User: How does this nanobody sit on its target, the human mitochondrial protein C2orf69?

Target: SSCSQARTMNPGGSGGARCSLSAEVRRRQCLQLSTVPGADPQRSNELLLLAAAGEGLERQDLPGDPAKEEPQPPPQHHVLYFPGDVQNYHEIMTRHPENYQWENWSLENVATILAHRFPNSYIWVIKCSRMHLHKFSCYDNFVKSNMFGAPEHNTDFGAFKHLYMLLVNAFNLSQNSLSKKSLNVWNKDSIASNCRSSPSHTTNGCQGEKVRTCEKSDESAMSFYPPSLNDASFTLIGFSKGCVVLNQLLFELKEAKKDKNIDAFIKSIRTMYWLDGGHSGGSNTWVTYPEVLKEFAQTGIIVHTHVTPYQVRDPMRSWIGKEHKKFVQILGDLGMQVTSQIHFTKEAPSIENHFRVHEVF

Starting design: QVQLQESGGGLVQPGSSLRLSCAASGFTFSKYDMHWVRQAPGKGPEWVSSISVTGSMTNYATSVKGRFSISRDNPSKTLYLQMNSLRPEDSAVYYCAKDKYPYYKQSLWDHRGQGTQVTVSS

Folding the sequences together gives this model.
């Protein structure tokens, strides 16, 4: 069913009863996983999950024979988002004396935007492991990085293996926690405990020991499946500095395909989005090596690039726009399906429009 | 027109302290992260420390952490490096460096001064 207050009727004021975006996101389970190991157990990342709502809120199967097995979950789609500089949990951003002005682009708020964009998908935010000055995202577990997080790409760092093992471990942790929550919520006392169990953490409400299950009432428990790798498909999204992860994955494709499990994971990736990629360093912001891109083109992955003048029309960083054009041209010449857009071209370059790419891609 | 003028270097004995200063002009100082970088003879530049636009966040290279302290005074457009417990391996030309872009973007050095020599020898 829809959000009852916004979808039933509106005598005026609301153009077409579009109350439901916020209500639909509130129905999603939100988990914060504070320590998820990758391939090396000493290399971990924090992840944020907004679980998909499942097949629908009106799924009310009759309680049949208790001996009947549960229905098989449908194939799942997962969106993996790699944030850029500045982005952190909302509470951390609001306490940062310099970053508070960008609080609307917190990990939680971007996850919400992505949930609206991909309404039937599980949304994963994969946080970098280090932030220089609490500002510059450094993806040390995915790519060789300098002190500011600028990458040095190579073919053998192990980014695919790290990502794959992060997902295996994150899915197991989420599956275990969500299964326990489902059992607890069917209990009368569990439902009451859920309703009154959390402190008031509105945007950091996913916070807890390692996995937190602070949810609104009964509807959430009835309408979701835990994440599962079986028959799953993936969309990868890099924003700004987060694009370095996508770039490193491209450098590794030839060698990574030799591992049977990694090759299967690669084949499950449907779409990759580069959103306004940029970093310092004078070069290598976009992948422009034909031998690397030839391997990528063989995957059949759908490619989207969404850029703004903030990155691609910066006279002090003129390589970014040139490299972006070359990336798109080479992939197009190789026969890949590439969609490329430059947004806000009639506005002055701005950090605001850099972030607003999330709203228009 | 960006100008950065370092001062405060000298010849000192191991275990001594020095305070470096950097006078900045030609840009809005308070809008940029600032860095100290050093370069010993025959070596490439080595990042030493960074400080955020308000001065509230700092980072240090492992080799100097606990001994060096970076600070800034935005009204006077001055960056400082307090260096304590100096070692012979700290000998280098020290450069003040402006980040290339305000706030969000980073570069190790867009502009740097002429440097100030620090020599630590017995």
């Amino acid at each position: 069913s829809s959000c009852s207050q916004a979808r039933t009727m509106n005598p005026g004021g609301s153009g077409g009863a579009r109350c439901s975006l916020s209500a639909e996101v509130r129905r999603r389970q939100c988990l914060q996983l504070s320590t998820v190991p990758g391939a090396d157990p000493q290399r971990s990342n924090e992840l944020l999950l907004l679980a998909a709502a499942g097949e629908g809120l009106e799924r009310q199967d009759l309680p049949g024979d208790p001996a009947k097995e549960e229905p098989q979950p449908p194939p799942q789609h997962h969106v993996l988002y790699f944030p850029g500089d500045v982005q952190n949990y909302h509470e951390i951003m609001t306490r940062h004396p310099e970053n508070y002005q960008w609080e609307n682009w917190s990990l939680e708020n971007v996850a919400t935007i992505l949930a609206h964009r991909f309404p039937n998908s599980y949304i994963w935010v994969i946080k970098c492991s280090r932030m220089h000055l609490h500002k510059f995202s450094c993806y040390d577990n995915f790519v060789k990085s300098n002190m500011f997080g600028a990458p040095e790409h190579n073919t053998d760092f192990g980014a695919f293996k790290h990502l794959y093992m992060l997902l295996v471990n994150a899915f197991n942790l989420s599956q275990n926690s969500l299964s326990k929550k489902s059992l607890n919520v069917w209990n009368k006392d569990s439902i009451a405990s859920n309703c009154r169990s959390s402190p008031s953490h509105t945007t950091n409400g996913c916070q807890g020991e390692k996995v937190r299950t602070c949810e609104k009432s009964d509807e959430s428990a009835m309408s979701f499946y835990p994440p599962s790798l079986n028959d799953a498909s993936f969309t990868l999204i890099g924003f700004s500095k987060g694009c370095v992860v996508l770039n490193q994955l491209l450098f590794e494709l030839k060698e990574a395909k030799k591992d049977k499990n990694i090759d299967a994971f690669i084949k499950s990736i449907r779409t990759m989005y580069w959103l306004d990629g940029g970093h310092s360093g004078g070069s290598n912001t976009w992948v422009t090596y034909p031998e690397v891109l030839k391997e990528f083109a063989q995957t059949g992955i759908i490619v989207h690039t969404h850029v703004t003048p903030y990155q691609v029309r910066d006279p002090m960083r003129s390589w970014i726009g040139k490299e972006h054009k070359k990336f798109v041209q080479i992939l197009g010449d190789l026969g890949m399906q590439v969609t490329s857009q430059i947004h806000f071209t009639k506005e002055a370059p701005s950090i605001e429009n850099h972030f607003r790419v999330h709203e228009v891609f | 027109q960006v100008q950065l003028q370092e001062s405060g270097g000298g010849l000192v004995q191991p275990g001594s302290s020095l305070r470096l200063s950097c006078a900045a002009s030609g840009f809005t100082f308070s809008k940029y992260d600032m860095h100290w970088v050093r370069q010993a003879p025959g070596k490439g530049p080595e990042w030493v420390s960074s400080i955020s636009v308000t001065g509230s966040m700092t980072n240090y290279a492992t080799s100097v952490k606990g001994r060096f302290s970076i600070s800034r005074d935005n009204p006077s457009k001055t960056l400082y490096l307090q260096m304590n417990s100096l070692r012979p391996e700290d000998s280098a030309v020290y450069y003040c460096a402006k980040d290339k872009y305000p706030y969000y973007k980073q570069s190790l050095w867009d502009h740097r001064g002429q440097g100030t020599q620090v020599t630590v020898s017995s």

Model: Numbering each chain sequentially, CDR2 lies along the target's His96 to Glu98 and His132 to His134. CDR1 meets target Leu133, Lys135 and Phe148, while CDR3 reaches Val86, Phe148, Ser280 and the loop around Met316. Every structure and outcome here comes from computed prediction, with nothing measured in a lab.

User: What do the binder changes Thr54Ser and Tyr103Leu do?

Model: Thr54 hydrogen-bonds to target Glu98, and Tyr103 only grazes the surface. Predicted binding is about the same, so the start remains the incumbent, the best design so far. Ser54 keeps the bonds, suggesting threonine's methyl group is dispensable.

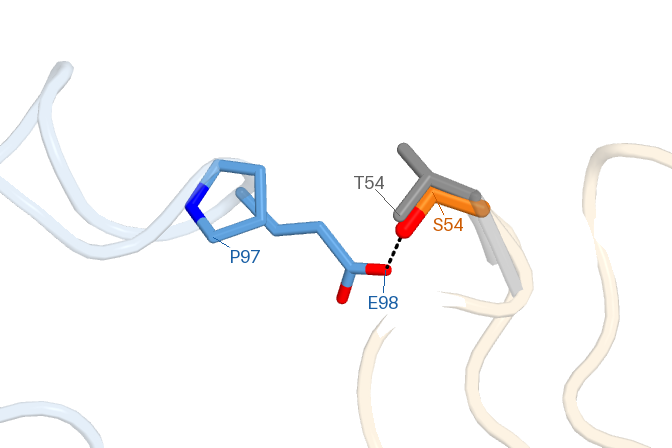
Thr54Ser beside target Pro97 and Glu98, with the old side chain gray, the new one orange and target residues blue. In every panel, a dashed line is a polar contact in that particular model; a bond that most other predictions lack is treated as absent in the text.

User: What about Thr54Lys, Tyr101Gln and Lys105Trp?

Model: Thr54 bonds to target Glu98, Tyr101 rests against target Met316 and Arg317, and Lys105 forms a salt bridge with target Asp314. This design is predicted to bind far more weakly. It has no reliable placement, so lost polar pairings are only a possible cause.

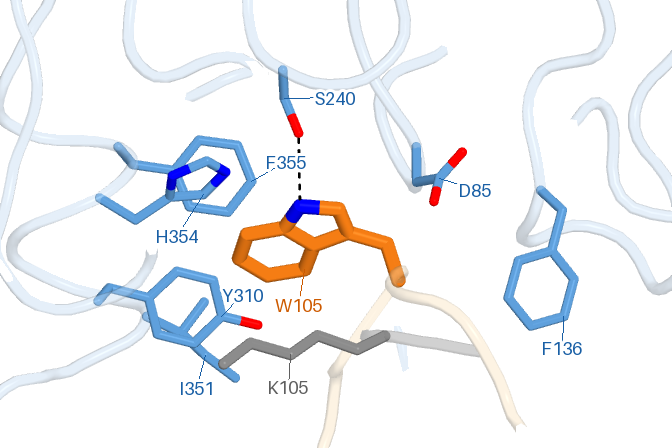
Lys105Trp with target residues including Tyr310, Ile351 and His354.

User: And Met57Thr, Lys100Trp and Gln106Tyr?

Model: Met57 lies against target His96, Pro97, Leu133 and His134. Lys100 skims target Met316, and Gln106 contacts target Phe136, Phe148 and Ser280. Much weaker binding is predicted, with an uncertain pose. The added rings may crowd the interface, but no single change can be blamed.

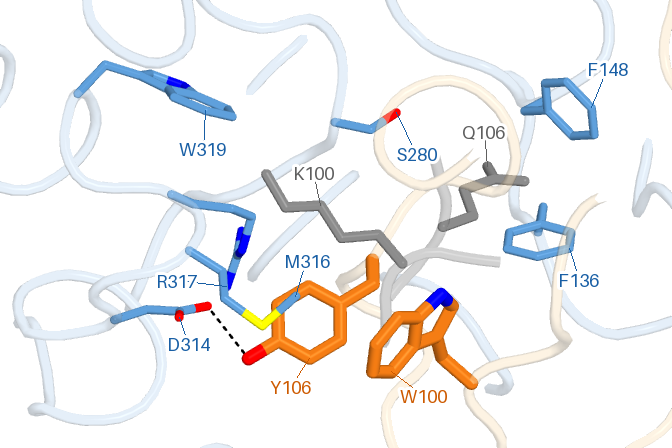
Gln106Tyr and Lys100Trp with target Phe148, Ser280 and Met316.

User: How do Val53Tyr, Thr54Ser and Gln106Ser fare?

Model: Val53 and Thr54 hold target Glu98, while Gln106 bonds to target Phe148 and Ser280. Predicted to bind more tightly, this design becomes the incumbent. Tyr53 leans on Glu98, Ser106 bonds to target Asp85 and touches His279, and binder Tyr104 gains a bond to target Gln101. Ser54 preserves the old contacts, so the other changes seem likelier contributors, though neither is isolated.

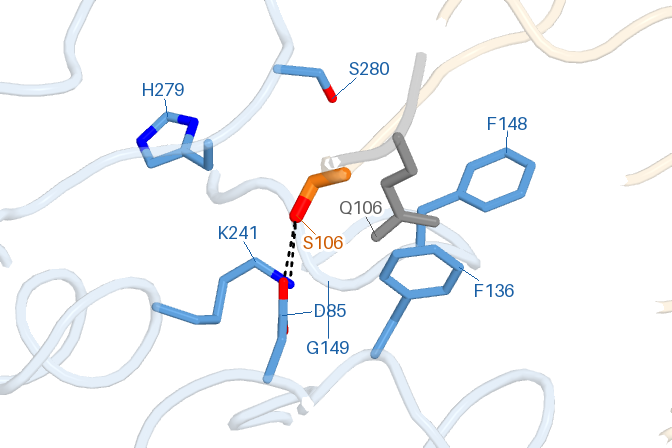
Gln106Ser among target Asp85, Phe148, His279 and Ser280.

User: What does Ser52His do?

Model: Ser52 hydrogen-bonds to target Glu98. With histidine, the nanobody is predicted to bind far more weakly and cannot be placed with confidence. The position probably needs a small hydroxyl-bearing side chain.

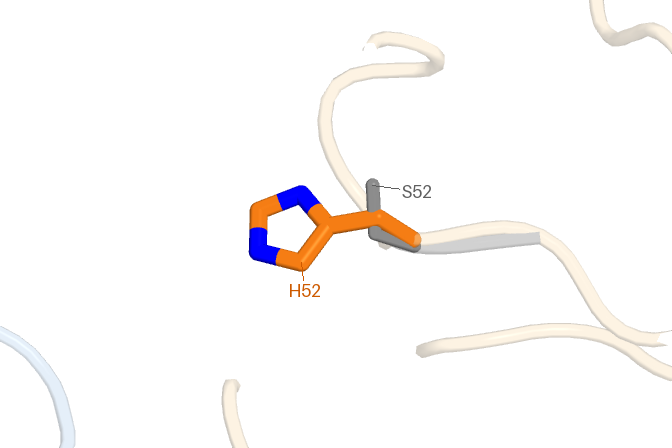
Ser52His, with the old binder laid onto the new pose and no target residue close enough to draw.

User: How about Asp33Asn with Tyr53Val?

Model: Asp33 touches target Leu133 and pairs with Lys135, and Tyr53 contacts target Glu98. The prediction is much weaker binding, without a trustworthy structure. Since the start accommodates Val53, suspicion falls on neutral Asn33, which cannot form the salt bridge.

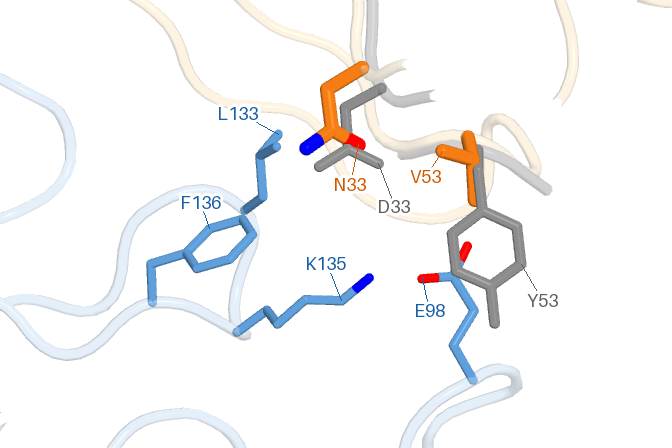
Asp33Asn and Tyr53Val with target Glu98, Leu133 and Lys135.

User: What happens with Leu108Glu?

Model: Leu108 sits against target Phe148. The glutamate design is predicted to bind more tightly and takes over as incumbent. Glu108 touches target Ser280 and bonds to the backbone of Gly281, so a polar group seems to suit this loop. Binder Pro102 also meets target Met316, although binder Tyr101 loses its bond there.

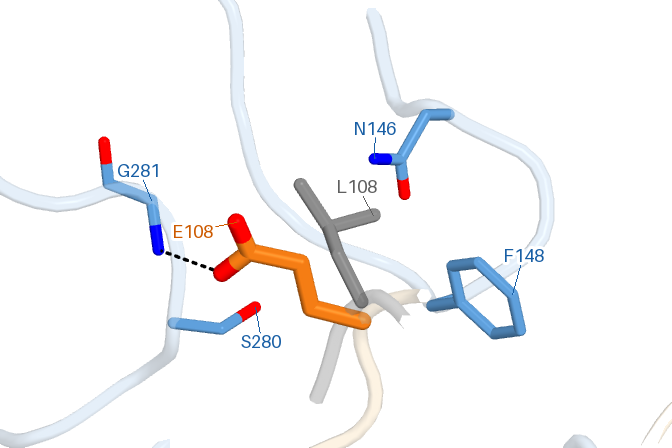
Leu108Glu near target Phe148, Ser280 and Gly281.

User: And Tyr53His with Glu108Ile?

Model: Tyr53 leans on target Glu98, and Glu108 engages target Ser280 and Gly281. The resulting design is predicted to bind far more weakly. His53 bonds to Glu98, but Ile108 hardly reaches Ser280, and binder Asn59 loses its bond to target Leu133. Losing the polar loop contact plausibly matters, though histidine may share the blame.

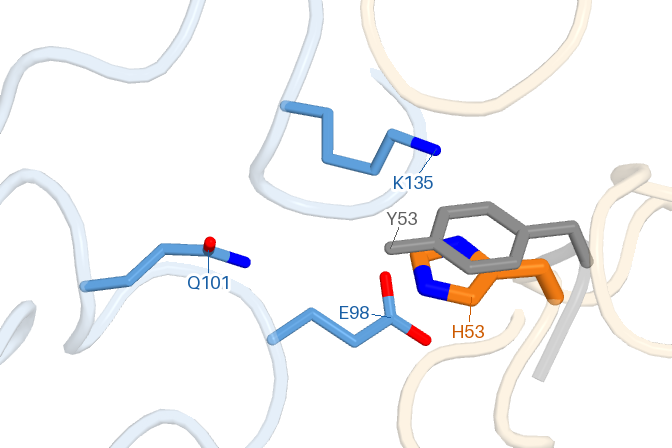
Tyr53His beside target Glu98, Gln101 and Lys135.

User: What comes of Ser50Tyr and Tyr104Val?

Model: Ser50 touches target Leu133. Tyr104 lies against target Val86, Lys135 and Ile351 and bonds to the Glu98 backbone. Predicted binding is much weaker, and no dependable pose emerges. Crowding at position 50 or a cavity at 104 could be responsible.

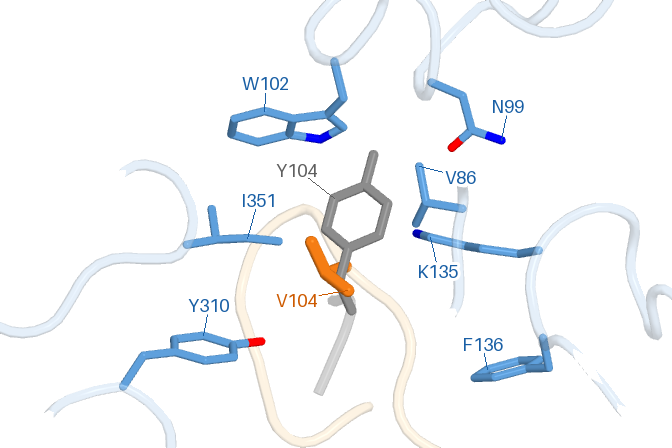
Tyr104Val with target Val86, Lys135 and Ile351.

User: What about Ser52Ile with Tyr104Leu?

Model: Both old residues bond to target Glu98, and Tyr104 also contacts target Val86, Lys135 and Ile351. This pair is predicted to make the nanobody bind far more weakly. Ile52 touches Glu98 and Lys135, and Leu104 keeps Val86 and Ile351, but neither hydrogen-bonds. Binder Ser54 loses its bonds too, suggesting that nonpolar contact cannot replace the network around Glu98.

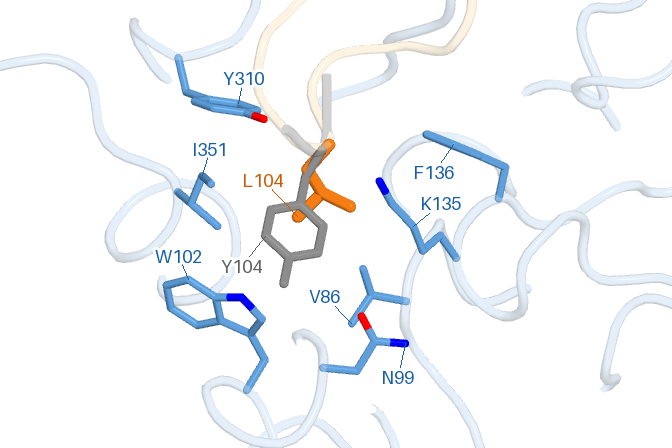
Tyr104Leu among target Val86, Trp102 and Ile351.

User: How do Tyr104Trp and Trp109Tyr fare?

Model: Tyr104 occupies that same site by target Val86, and Trp109 rests on target Phe148. Tighter binding is predicted, making this the incumbent. Trp104 adds contact with target Gln101 and Trp102 and bonds to Asn99 instead of Glu98, while Tyr109 keeps Phe148. The larger ring at 104 probably fills the site better, though the two effects are not separated.

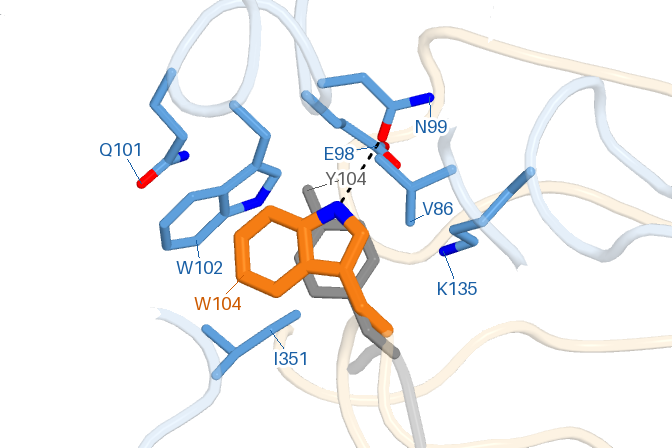
Tyr104Trp among target Val86, Asn99, Gln101 and Trp102.

User: And Thr58His with Lys105His?

Model: Thr58 only brushes target Leu133 and His134, whereas Lys105 pairs with target Asp314 and touches Arg317. The design is predicted to bind more weakly. His58 stays peripheral, and His105 bonds to target Tyr310, probably a poor exchange for the salt bridge.

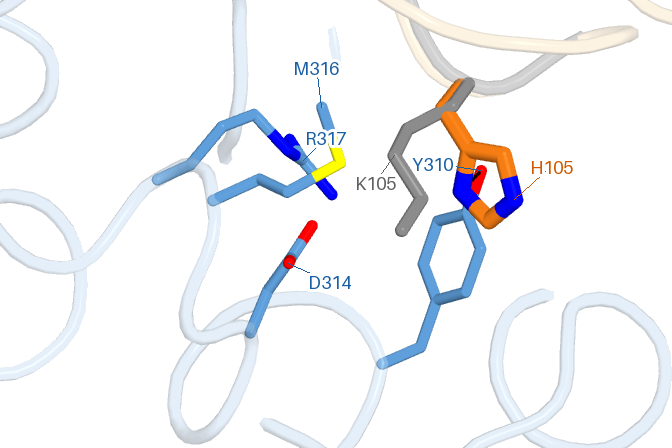
Lys105His near target Tyr310, Asp314 and Arg317.

User: What do Tyr101Ile and Ser107Val do?

Model: Tyr101 covers target Met316 and Arg317. Ser107 touches target Phe136 and Phe148 and bonds through its backbone to Ser280. Binding is predicted to be far weaker, with the placement unresolved. Branched side chains might distort CDR3, but there are no reliable contacts to show it.

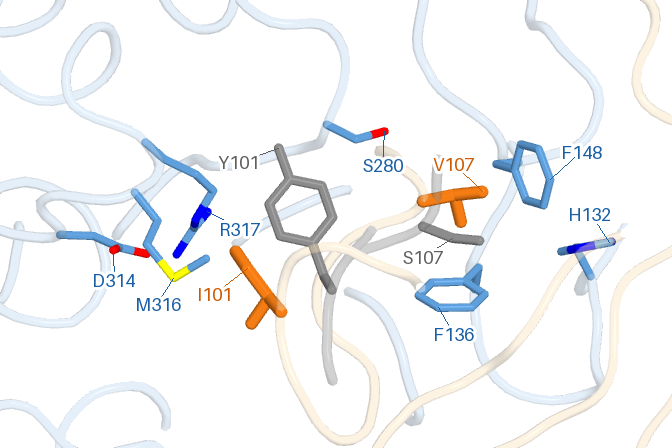
Ser107Val and Tyr101Ile with target Phe136, Phe148, Met316 and Arg317.

User: What happens with Tyr53Lys?

Model: Tyr53 lies against target Glu98. The lysine design is predicted to bind much more weakly. Lys53 forms a salt bridge with Glu98 but sits near target Lys135, and binder Ser56 and Asn59 lose bonds to target Glu98 and His132. Repulsion and disturbed hydrogen bonding likely outweigh the new pairing.

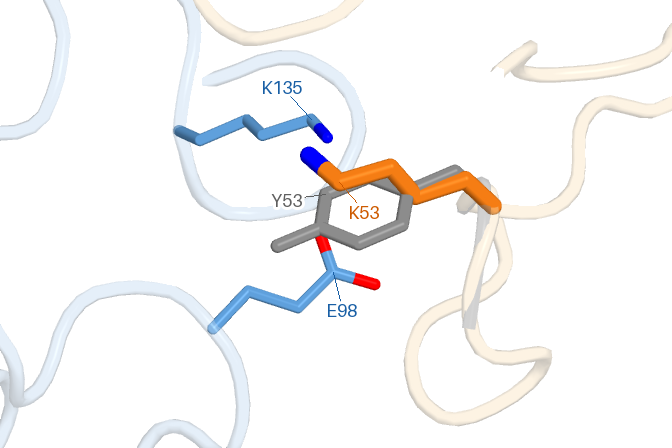
Tyr53Lys beside target Glu98 and Lys135.

User: Which design ranks best overall?

Model: The incumbent carrying Val53Tyr, Thr54Ser, Tyr104Trp, Gln106Ser, Leu108Glu and Trp109Tyr. It has a confidently modelled interface and is predicted to bind far more tightly than the start.

Final design: QVQLQESGGGLVQPGSSLRLSCAASGFTFSKYDMHWVRQAPGKGPEWVSSISYSGSMTNYATSVKGRFSISRDNPSKTLYLQMNSLRPEDSAVYYCAKDKYPYWKSSEYDHRGQGTQVTVSS

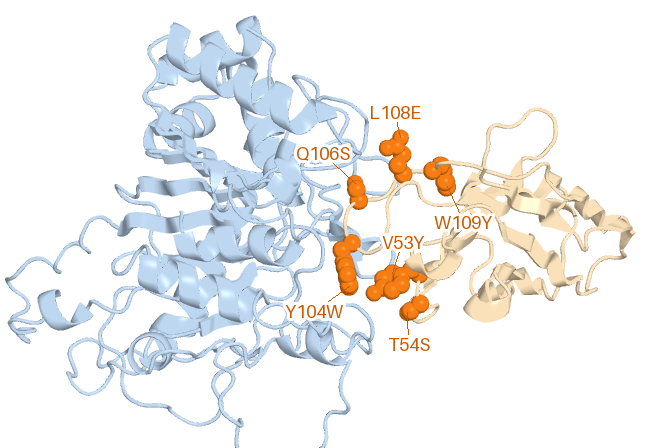
The final complex, with the target pale blue, the binder pale orange and side chains that differ from the start as orange spheres.

User: What does this target want from a binder?

Model: The predictions favor small hydroxyl side chains at binder positions 52, 54 and 56 around target Glu98, with tyrosine at 53. They also favor matched charges: binder Asp33 with target Lys135, and binder Lys105 with target Asp314.

In CDR3, the preferred pattern is a large aromatic at 104 by target Val86 and Trp102, tyrosine at 101 against target Met316, and an aromatic at 109 on target Phe148. Serines at 106 and 107 and glutamate at 108 suit the target's Ser280 loop.

The predictions argue against bulk at 52 and positive charge at 53. They also disfavor removing either salt bridge or placing aliphatic side chains at 104, though that evidence comes from combined changes and is less certain.